# Reading the interface between a minibinder and RelE

A tyrosine, its broad ring tipped with a hydroxyl, stands out among the alanines, valines and lysines along one helix of the bacterial addiction module toxin RelE. That helix is part of the site covered here by a 76-residue minibinder.

RelE, the target: MTLPKKEDYIFYQGEKFQVEFYFTKTGKMPAKEYLEKESLDVQVKLAALVKYIADYGRLYDITKFRKVDSRDNIFEFKPVNHRFFSFFYKGRKIIITNAYMKKSQKVSKGDLEKARNMKKAYADRIKGGIYYEKN

The starting binder: MSPVEKFLKSLKNPNSLFKFIFKFLERYLPEEEYLGGDSKLFDKDLEKVVKAPIDFMKLAKSNPEEAYKIYVEIMQ

Structure prediction before any mutation:
């Protein structure tokens, strides 16, 4: 099994942060796959939010980006009615884990739990030296 | 394959499309106007930002040669 290359998982390299899609042990990227299936409207709006945070280090508008889980420090990008879960990691990284389309005012507990699990898997694989390609 | 055909094919490839979107945003997303990076991204600004890439994709369908010229300018 080959790990994804930088061109596949790096979404945007900003002045303050590098924004990446999380990838599984088999190389799947849930958030990227979700985004690929969405309209250009959603794709451009997410990219604009990502560019702002990655270049300037902050976005104060909670209708666009906010912390949704204080236990595991999970954040969400909010393009229109879609939600992209993410977390910050050392080394100036933002990792986007998974996404869903909002159907109610409440956060999807199932999708949030997936994001928590992906964050833990990311951290464990970093500690094991098996997440990023060595060369 | 011609350069125009390669360009049109690249718009269907997710990695190429996302790279183009970010380059497009570099040209059309207003620079930080809010004094030293204390900015908010307003809903109205996002709608304006989305219009340009959508219009470009319509142009790529109706006049691929002209769209290709714009693409080359943006991707420089």
């Amino acid at each position: 099994m080959t790990l994804p290359k930088k061109e596949d998982y790096i979404f945007y390299q900003g002045e303050k942060f590098q924004v990446e899609f999380y990838f599984t042990k088999t190389g799947k990227m849930p958030a990227k796959e979700y985004l690929e299936k969405e309209s250009l409207d959603v794709q451009v709006k997410l990219a604009a939010l990502v560019k702002y945070i990655a270049d300037y280090g902050r976005l104060y508008d909670i209708t666009k980006f906010r912390k949704v889980d204080s236990r595991d420090n999970i954040f969400e990008f909010k393009p229109v009615n879609h939600r992209f879960f993410s977390f910050f990691y050392k080394g100036r990284k933002i990792i986007i884990t998974n996404a869903y389309m909002k159907k109610s005012q409440k956060v999807s507990k199932g999708d949030l739990e997936k994001a928590r699990n992906m964050k833990k898997a990311y951290a464990d694989r970093i500690k094991g030296g098996i997440y990023y390609e060595k060369n | 394959m011609s350069p125009v055909e390669k360009f049109l094919k690249s718009l269907k490839n997710p990695n190429s499309l996302f790279k183009f979107i970010f380059k497009f945003l570099e040209r059309y997303l207003p620079e930080e106007e809010y004094l030293g990076g204390d900015s908010k991204l307003f809903d109205k600004d996002l709608e304006k930002v989305v219009k340009a890439p959508i219009d470009f994709m319509k142009l790529a369908k109706s006049n691929p040669e002209e769209a290709y010229k714009i693409y080359v300018e943006i991707m420089q």

All structures and outcomes below are computed predictions, untested by experiment. Each variant edits the parent sequence, meaning the best binder so far, and is compared with it. Residues belong to the binder unless assigned to the target.

## 1. Val49Met

Problem: What does the longer side chain of Val49Met do in helix 4?

Solution: The edit is predicted to be harmless. Valine only grazes target Val44, whereas methionine reaches target Ala48, and Leu29 gains contact with target Tyr56. The extra packing brings no clear advantage, so Val49 stays.

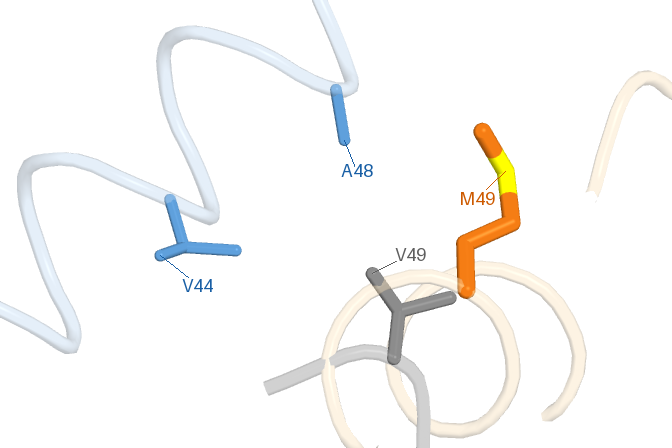
Val49Met beside target Val44 and Ala48, with the old side chain gray, the new one orange and target residues blue. Here and below, any dashes link polar atoms that lie close in one sampled model; the discussion ignores those that don't recur across predictions.

## 2. Asp43Glu

Problem: Asp43Glu lengthens an acidic side chain in helix 4. Does its reach matter?

Solution: The variant ranks about level with the parent sequence and is not kept. A salt bridge to target Lys64 becomes simple packing, and the carboxylate sits near the like charge of target Asp61. New contacts from Pro30 and Phe42 to target Tyr52 may compensate.

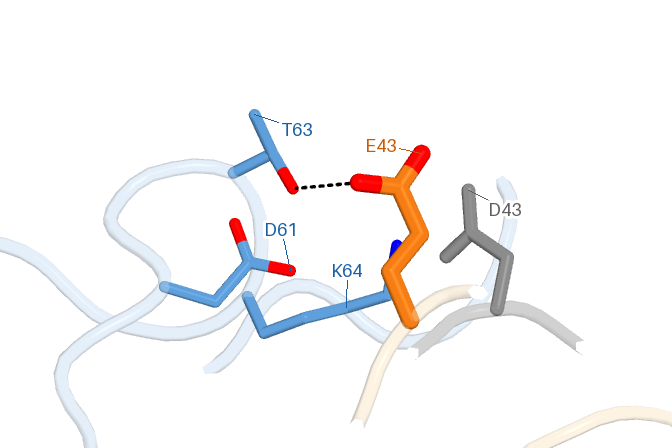
Asp43Glu with target Asp61, Thr63 and Lys64.

## 3. Asp43Trp

Problem: What if Asp43Trp puts a large aromatic ring there instead?

Solution: This too is predicted to be harmless. Tryptophan gives up the salt bridge, but lies against target Leu49, Leu59 and Lys64 and hydrogen-bonds to target Asp61. The position seems to accept quite different chemistries, and Asp43 remains.

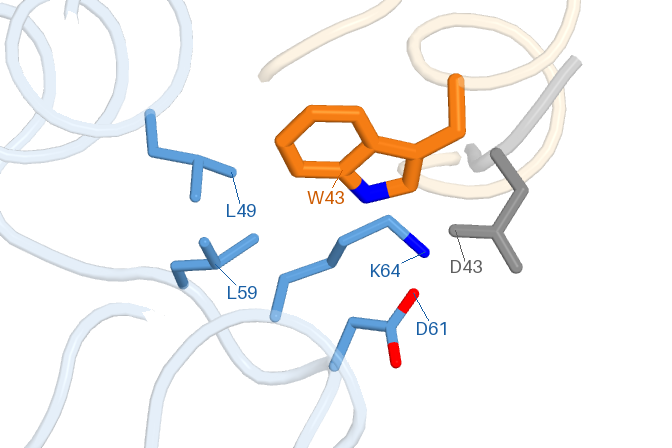
Asp43Trp near target Leu49, Leu59, Asp61 and Lys64, with the old binder overlaid on the new pose.

## 4. Ile54Lys

Problem: How does Ile54Lys, which replaces a hydrophobic residue in helix 4 with a charged one, fare?

Solution: Predicted binding hardly changes. Isoleucine rests on target Leu40, while lysine only brushes target Leu40 and Asp41. Either that packing matters little or new contacts from Leu25 and Phe42 offset it. Ile54 stays.

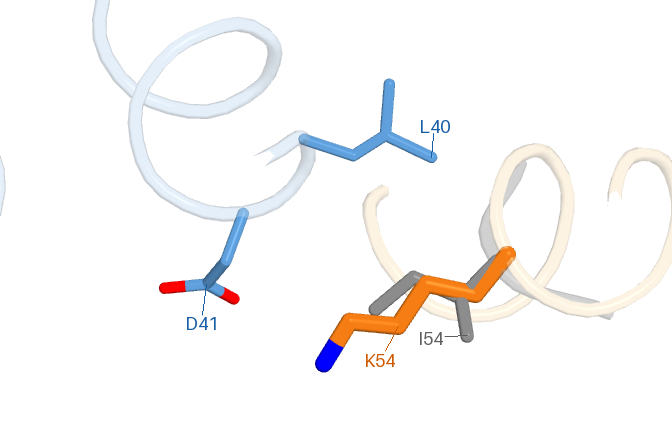
Ile54Lys with target Leu40 and Asp41.

## 5. Leu41Tyr

Problem: What follows when Leu41Tyr brings a ring into helix 4?

Solution: The calculation has no clear preference, so leucine is retained. Its contacts with target Leu49 and Tyr52 disappear, and the new tyrosine finds no lasting partner. Tyr34 now meets target Tyr52, perhaps covering the loss.

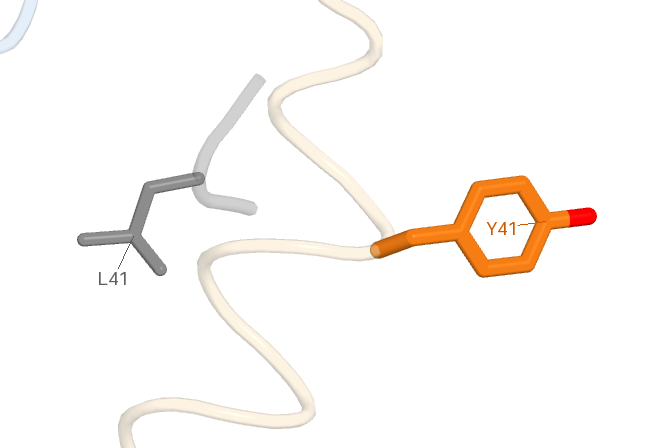
Leu41Tyr, with the old binder superimposed on the new pose.

## 6. Glu32Asp

Problem: Glu32Asp shortens an acid in helix 3. What is the effect?

Solution: The edit is predicted to be neutral and is left behind. Packing against target Tyr56 gives way to a backbone hydrogen bond with the same residue, suggesting that glutamate's extra length is dispensable.

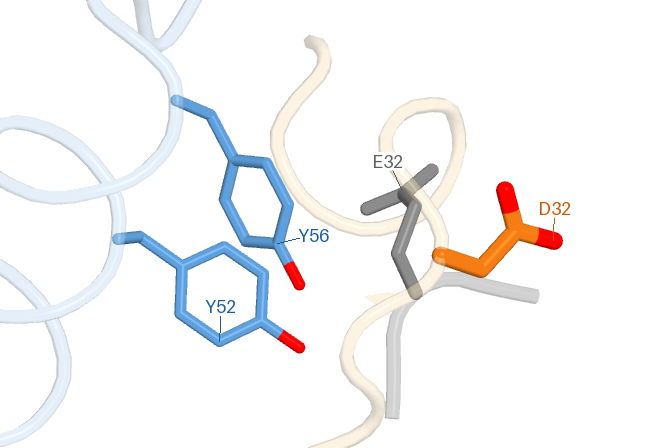
Glu32Asp with target Tyr52 and Tyr56.

## 7. Phe22His

Problem: Phe22His exchanges one ring for another in helix 2. How do they compare?

Solution: The variant is a poorer predicted binder, so Phe22 stays. Phenylalanine nestles among target Phe11, Tyr12, Ala47, Val50 and Lys51. Histidine keeps the first three and hydrogen-bonds to the backbone of target Phe11, but loses the other two. A smaller, more polar ring probably fills this largely hydrophobic pocket less well, and the new bond does not make up the difference.

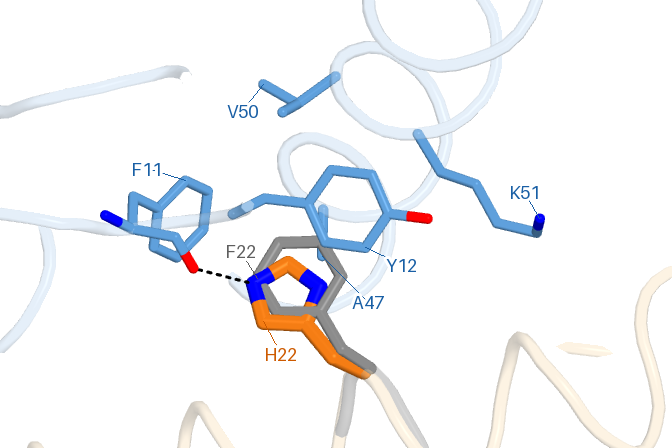
Phe22His among target Phe11, Tyr12, Ala47, Val50 and Lys51.

## 8. Val50Ala

Problem: What happens when Val50Ala trims a side chain in helix 4?

Solution: The trim is predicted to be harmless. Alanine loses target Asp41, which Ile54 picks up, and still touches target Val44 and Lys45. A methyl group appears sufficient here, though the parent sequence keeps valine.

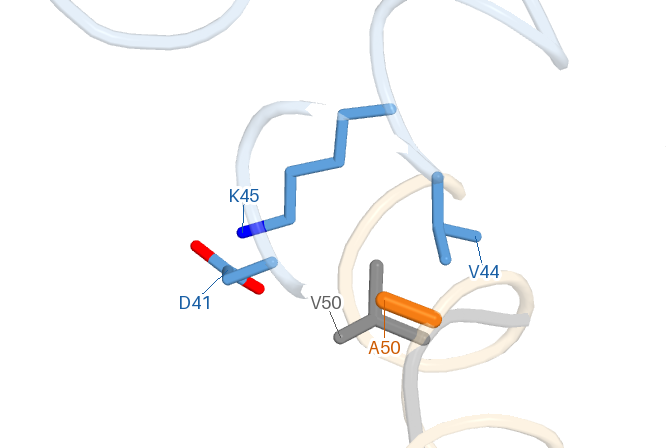
Val50Ala with target Asp41, Val44 and Lys45.

## 9. Pro14Lys

Problem: How does the complex respond to Pro14Lys, a new positive charge in helix 2?

Solution: Its predicted stability is about the same, and proline remains. Both residues lie against target Glu36, and lysine adds a hydrogen bond to that residue's backbone. Such a bond may gain little because it competes with water.

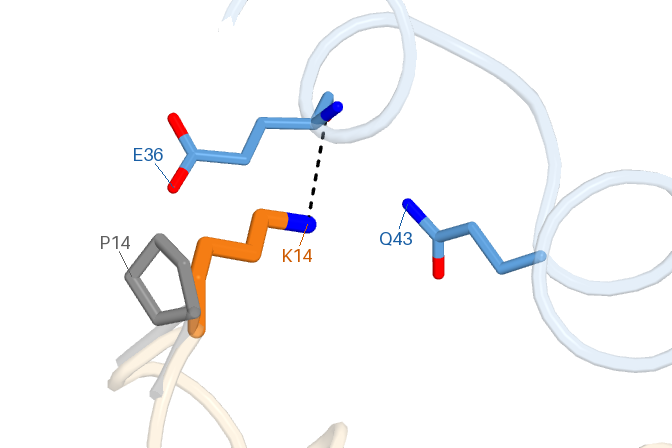
Pro14Lys with target Glu36 and Gln43.

## 10. Glu26Asp

Problem: Glu26Asp draws a carboxylate closer to the backbone of helix 2. Does it matter?

Solution: The calculation rates the two alike, so Glu26 stays. Glutamate scarcely meets target Lys51, whereas aspartate forms a salt bridge with it and Leu25 also makes contact. The cost of stripping water from the charges may cancel their attraction.

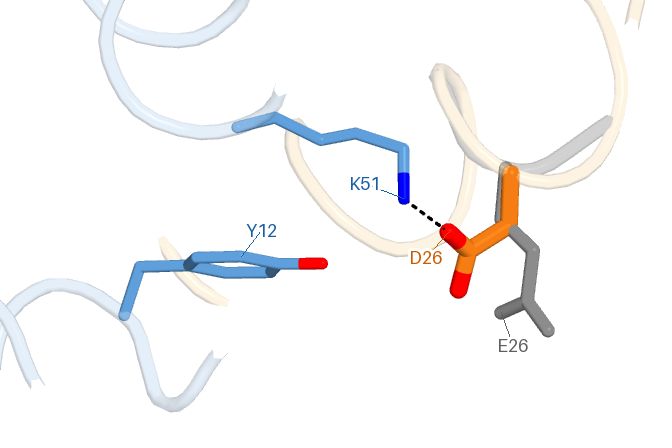
Glu26Asp with target Tyr12 and Lys51.

## 11. Gly37Asp

Problem: What comes of giving a loop glycine a side chain with Gly37Asp?

Solution: The edit is predicted to be harmless but is not adopted. Glycine lies just within reach of target Arg58. Despite its opposite charge, aspartate forms no persistent contact with that arginine or any other target residue.

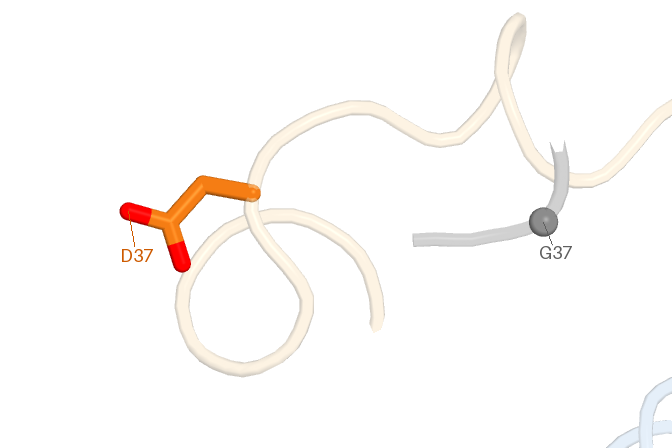
Gly37Asp, with the old binder overlaid on the new pose.

## 12. Glu31Phe

Problem: Glu31Phe swaps an acid for an aromatic ring in helix 3. How does it fare?

Solution: The edit is predicted to stabilize the complex, and this variant becomes the parent sequence. Glutamate has no consistent target partner, but phenylalanine settles against target Ala48, Lys51, Tyr52 and Tyr56. A methyl group, a lysine's hydrocarbon stem and two rings offer a suitable surface for a nonpolar side chain.

Nearby, Tyr34 gains packing and a backbone hydrogen bond with target Tyr52, and Ser39 hydrogen-bonds to target Asp61. The benefit probably reflects both the newly covered patch and these accompanying contacts.

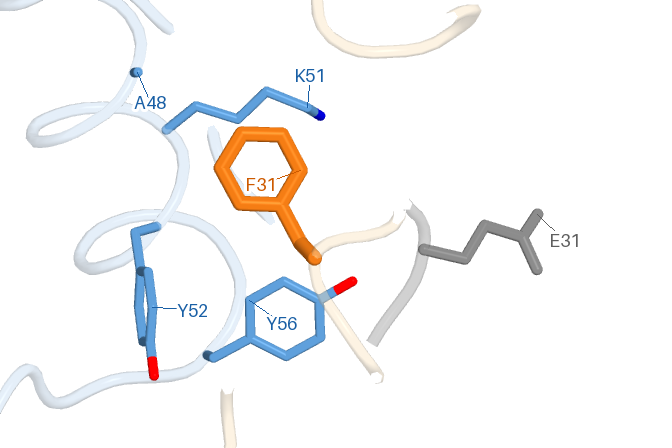
Glu31Phe with target Ala48, Lys51, Tyr52 and Tyr56.

## 13. Pro14Phe

Problem: With Phe31 in place, what does Pro14Phe do in helix 2?

Solution: Predicted binding is essentially unchanged, so Pro14 stays. Beyond target Glu36, the ring reaches target Phe11, Phe21, Lys32 and Leu35. However, Phe18 loses target Lys32 and Glu36 while gaining target Ala47, and binder Ile21 loses target Leu40. The ring seems largely to redistribute the packing.

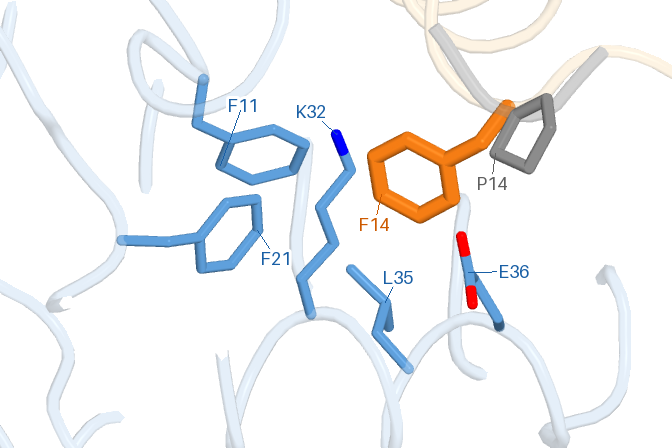
Pro14Phe with target Phe11, Phe21, Lys32, Leu35 and Glu36.

## 14. Glu47Asp

Problem: How does the shorter acid of Glu47Asp compare in helix 4?

Solution: The edit is predicted to be neutral and is not carried forward. Aspartate preserves the salt bridge to target Lys45 and avoids the like charge of target Asp41. Any relief may be small, or offset by Phe18 losing touch with target Glu36.

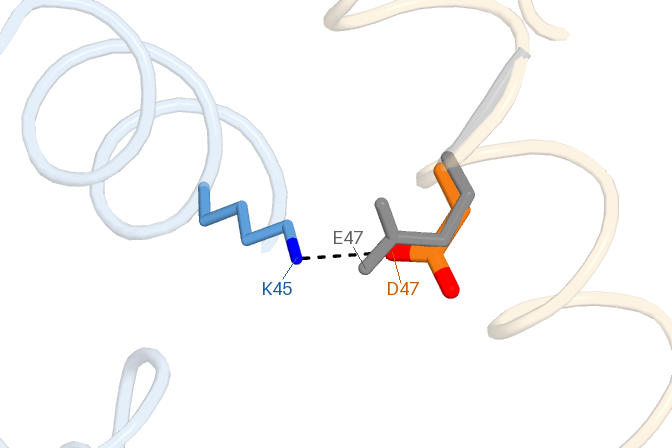
Glu47Asp with target Lys45.

## 15. Ala52Met

Problem: What results when Ala52Met enlarges a small residue in helix 4?

Solution: The variant is a better predicted binder and becomes the parent sequence, with Phe31 retained. Neither alanine nor methionine makes lasting contact with the target, so the contacts do not explain the gain. Methionine might support the binder's own fold, but that is conjecture.

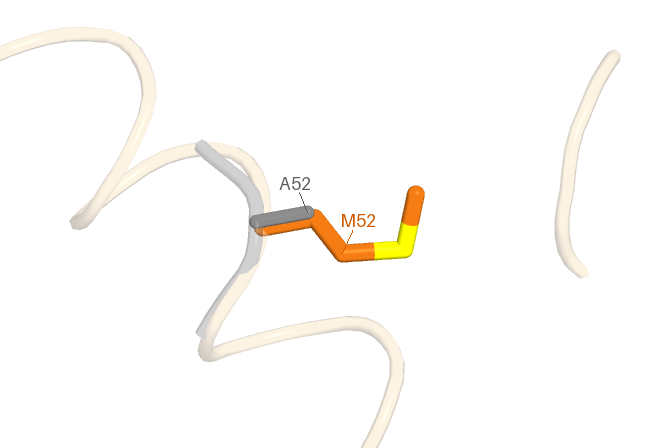
Ala52Met in the binder.

## 16. Tyr34Arg

Problem: Tyr34Arg trades a ring for a positive charge in helix 3. What changes?

Solution: The edit is predicted to be harmful, and Tyr34 stays. Tyrosine provides packing and a backbone hydrogen bond to target Tyr52, and arginine holds neither. Its neighbors also let go: Phe31 of target Ala48, Glu32 of target Tyr56, and Leu35 of target Tyr52. This suggests that the ring helps seat the whole helix.

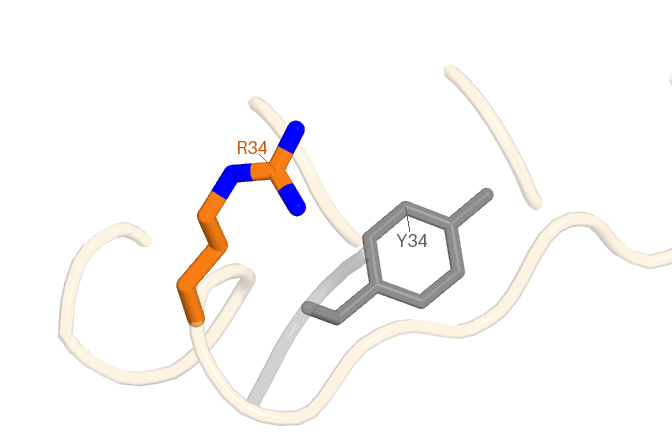
Tyr34Arg, with the old binder superimposed on the new pose.

## 17. Leu41Lys

Problem: What does a positive charge do in helix 4, through Leu41Lys?

Solution: It is predicted to be harmless, and the parent sequence stands. Although Leu41 touches the target in the starting binder, it no longer does so steadily, and nor does lysine. There is apparently little to lose.

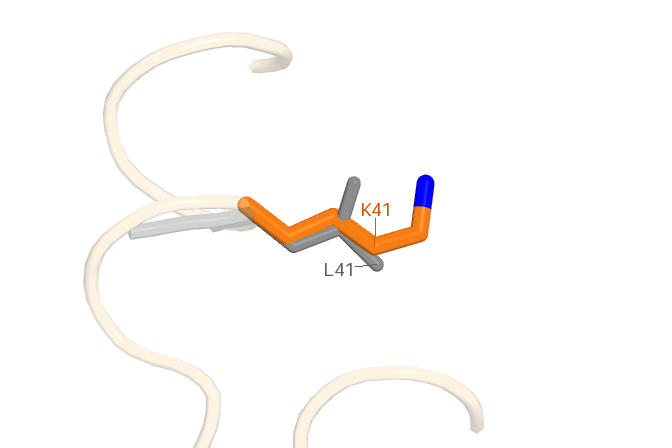
Leu41Lys in the binder.

## 18. Phe22Ser

Problem: How does Phe22Ser, a small polar replacement in helix 2, perform?

Solution: It is disfavored by the calculation and dropped. Serine only skims target Tyr12 and Lys51, leaving the phenylalanine's pocket mostly empty. Contacts shift along the helix too, as Asn15 trades hydrogen bonds to target Asp8 and Lys32 for one to the backbone of target Asp8. As with histidine, lost nonpolar packing is the likely cause.

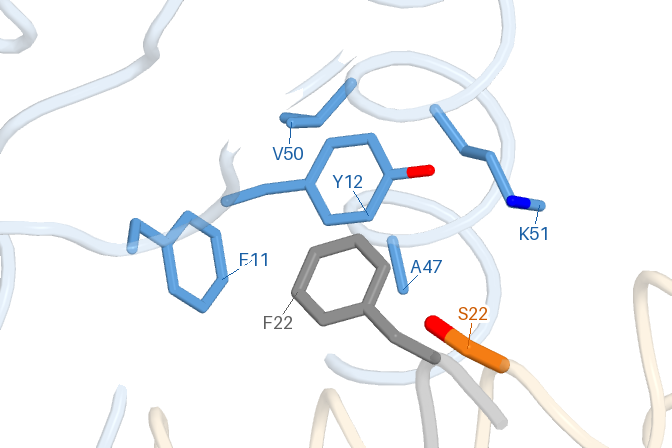
Phe22Ser among target Phe11, Tyr12, Ala47, Val50 and Lys51.

## 19. Lys44Glu

Problem: Lys44Glu reverses a charge in helix 4. Does the sign matter?

Solution: The calculation shows no real difference, so Lys44 remains. Neither side chain has a regular partner on the target, which probably explains the tolerance.

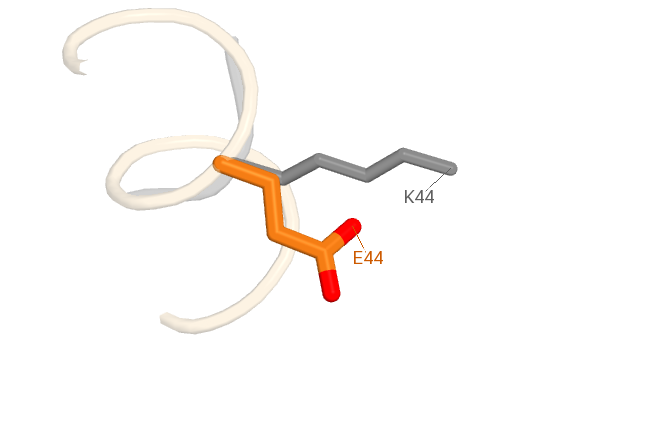
Lys44Glu in the binder.

## What RelE wants from a binder

The best variant overall is Glu31Phe+Ala52Met, a far better predicted binder than the starting sequence.

Its sequence: MSPVEKFLKSLKNPNSLFKFIFKFLERYLPFEEYLGGDSKLFDKDLEKVVKMPIDFMKLAKSNPEEAYKIYVEIMQ

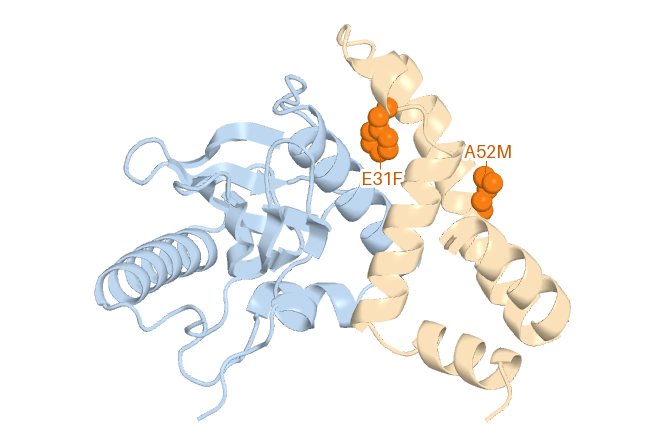
The final complex, with the target pale blue, the binder pale orange and side chains that differ from the start as orange spheres.

The predictions favor aromatic side chains on two neighboring patches. Phe22 fills the pocket formed by target Phe11, Tyr12, Ala47, Val50 and Lys51. Phe31 and Tyr34 gather around target Tyr52, joined by Leu35 and Phe42. Methionine is also preferred to alanine at binder position 52, for reasons the interface does not reveal.

Phe18, Ile21 and Leu25 extend the modelled nonpolar surface, and Asn15 and Ser39 supply hydrogen bonds, though no variant tests these directly. Asp43 and Glu47 pair with target Lys64 and Lys45, respectively, but the first of these salt bridges appears replaceable. Binder positions 14, 50 and 54 also tolerate the edits tried, and an added polar contact alone brings no clear predicted gain.

Above all, the predictions favor keeping large, mostly nonpolar rings at binder positions 22, 31 and 34, and avoiding smaller polar residues at 22, glutamate at 31 and arginine at 34.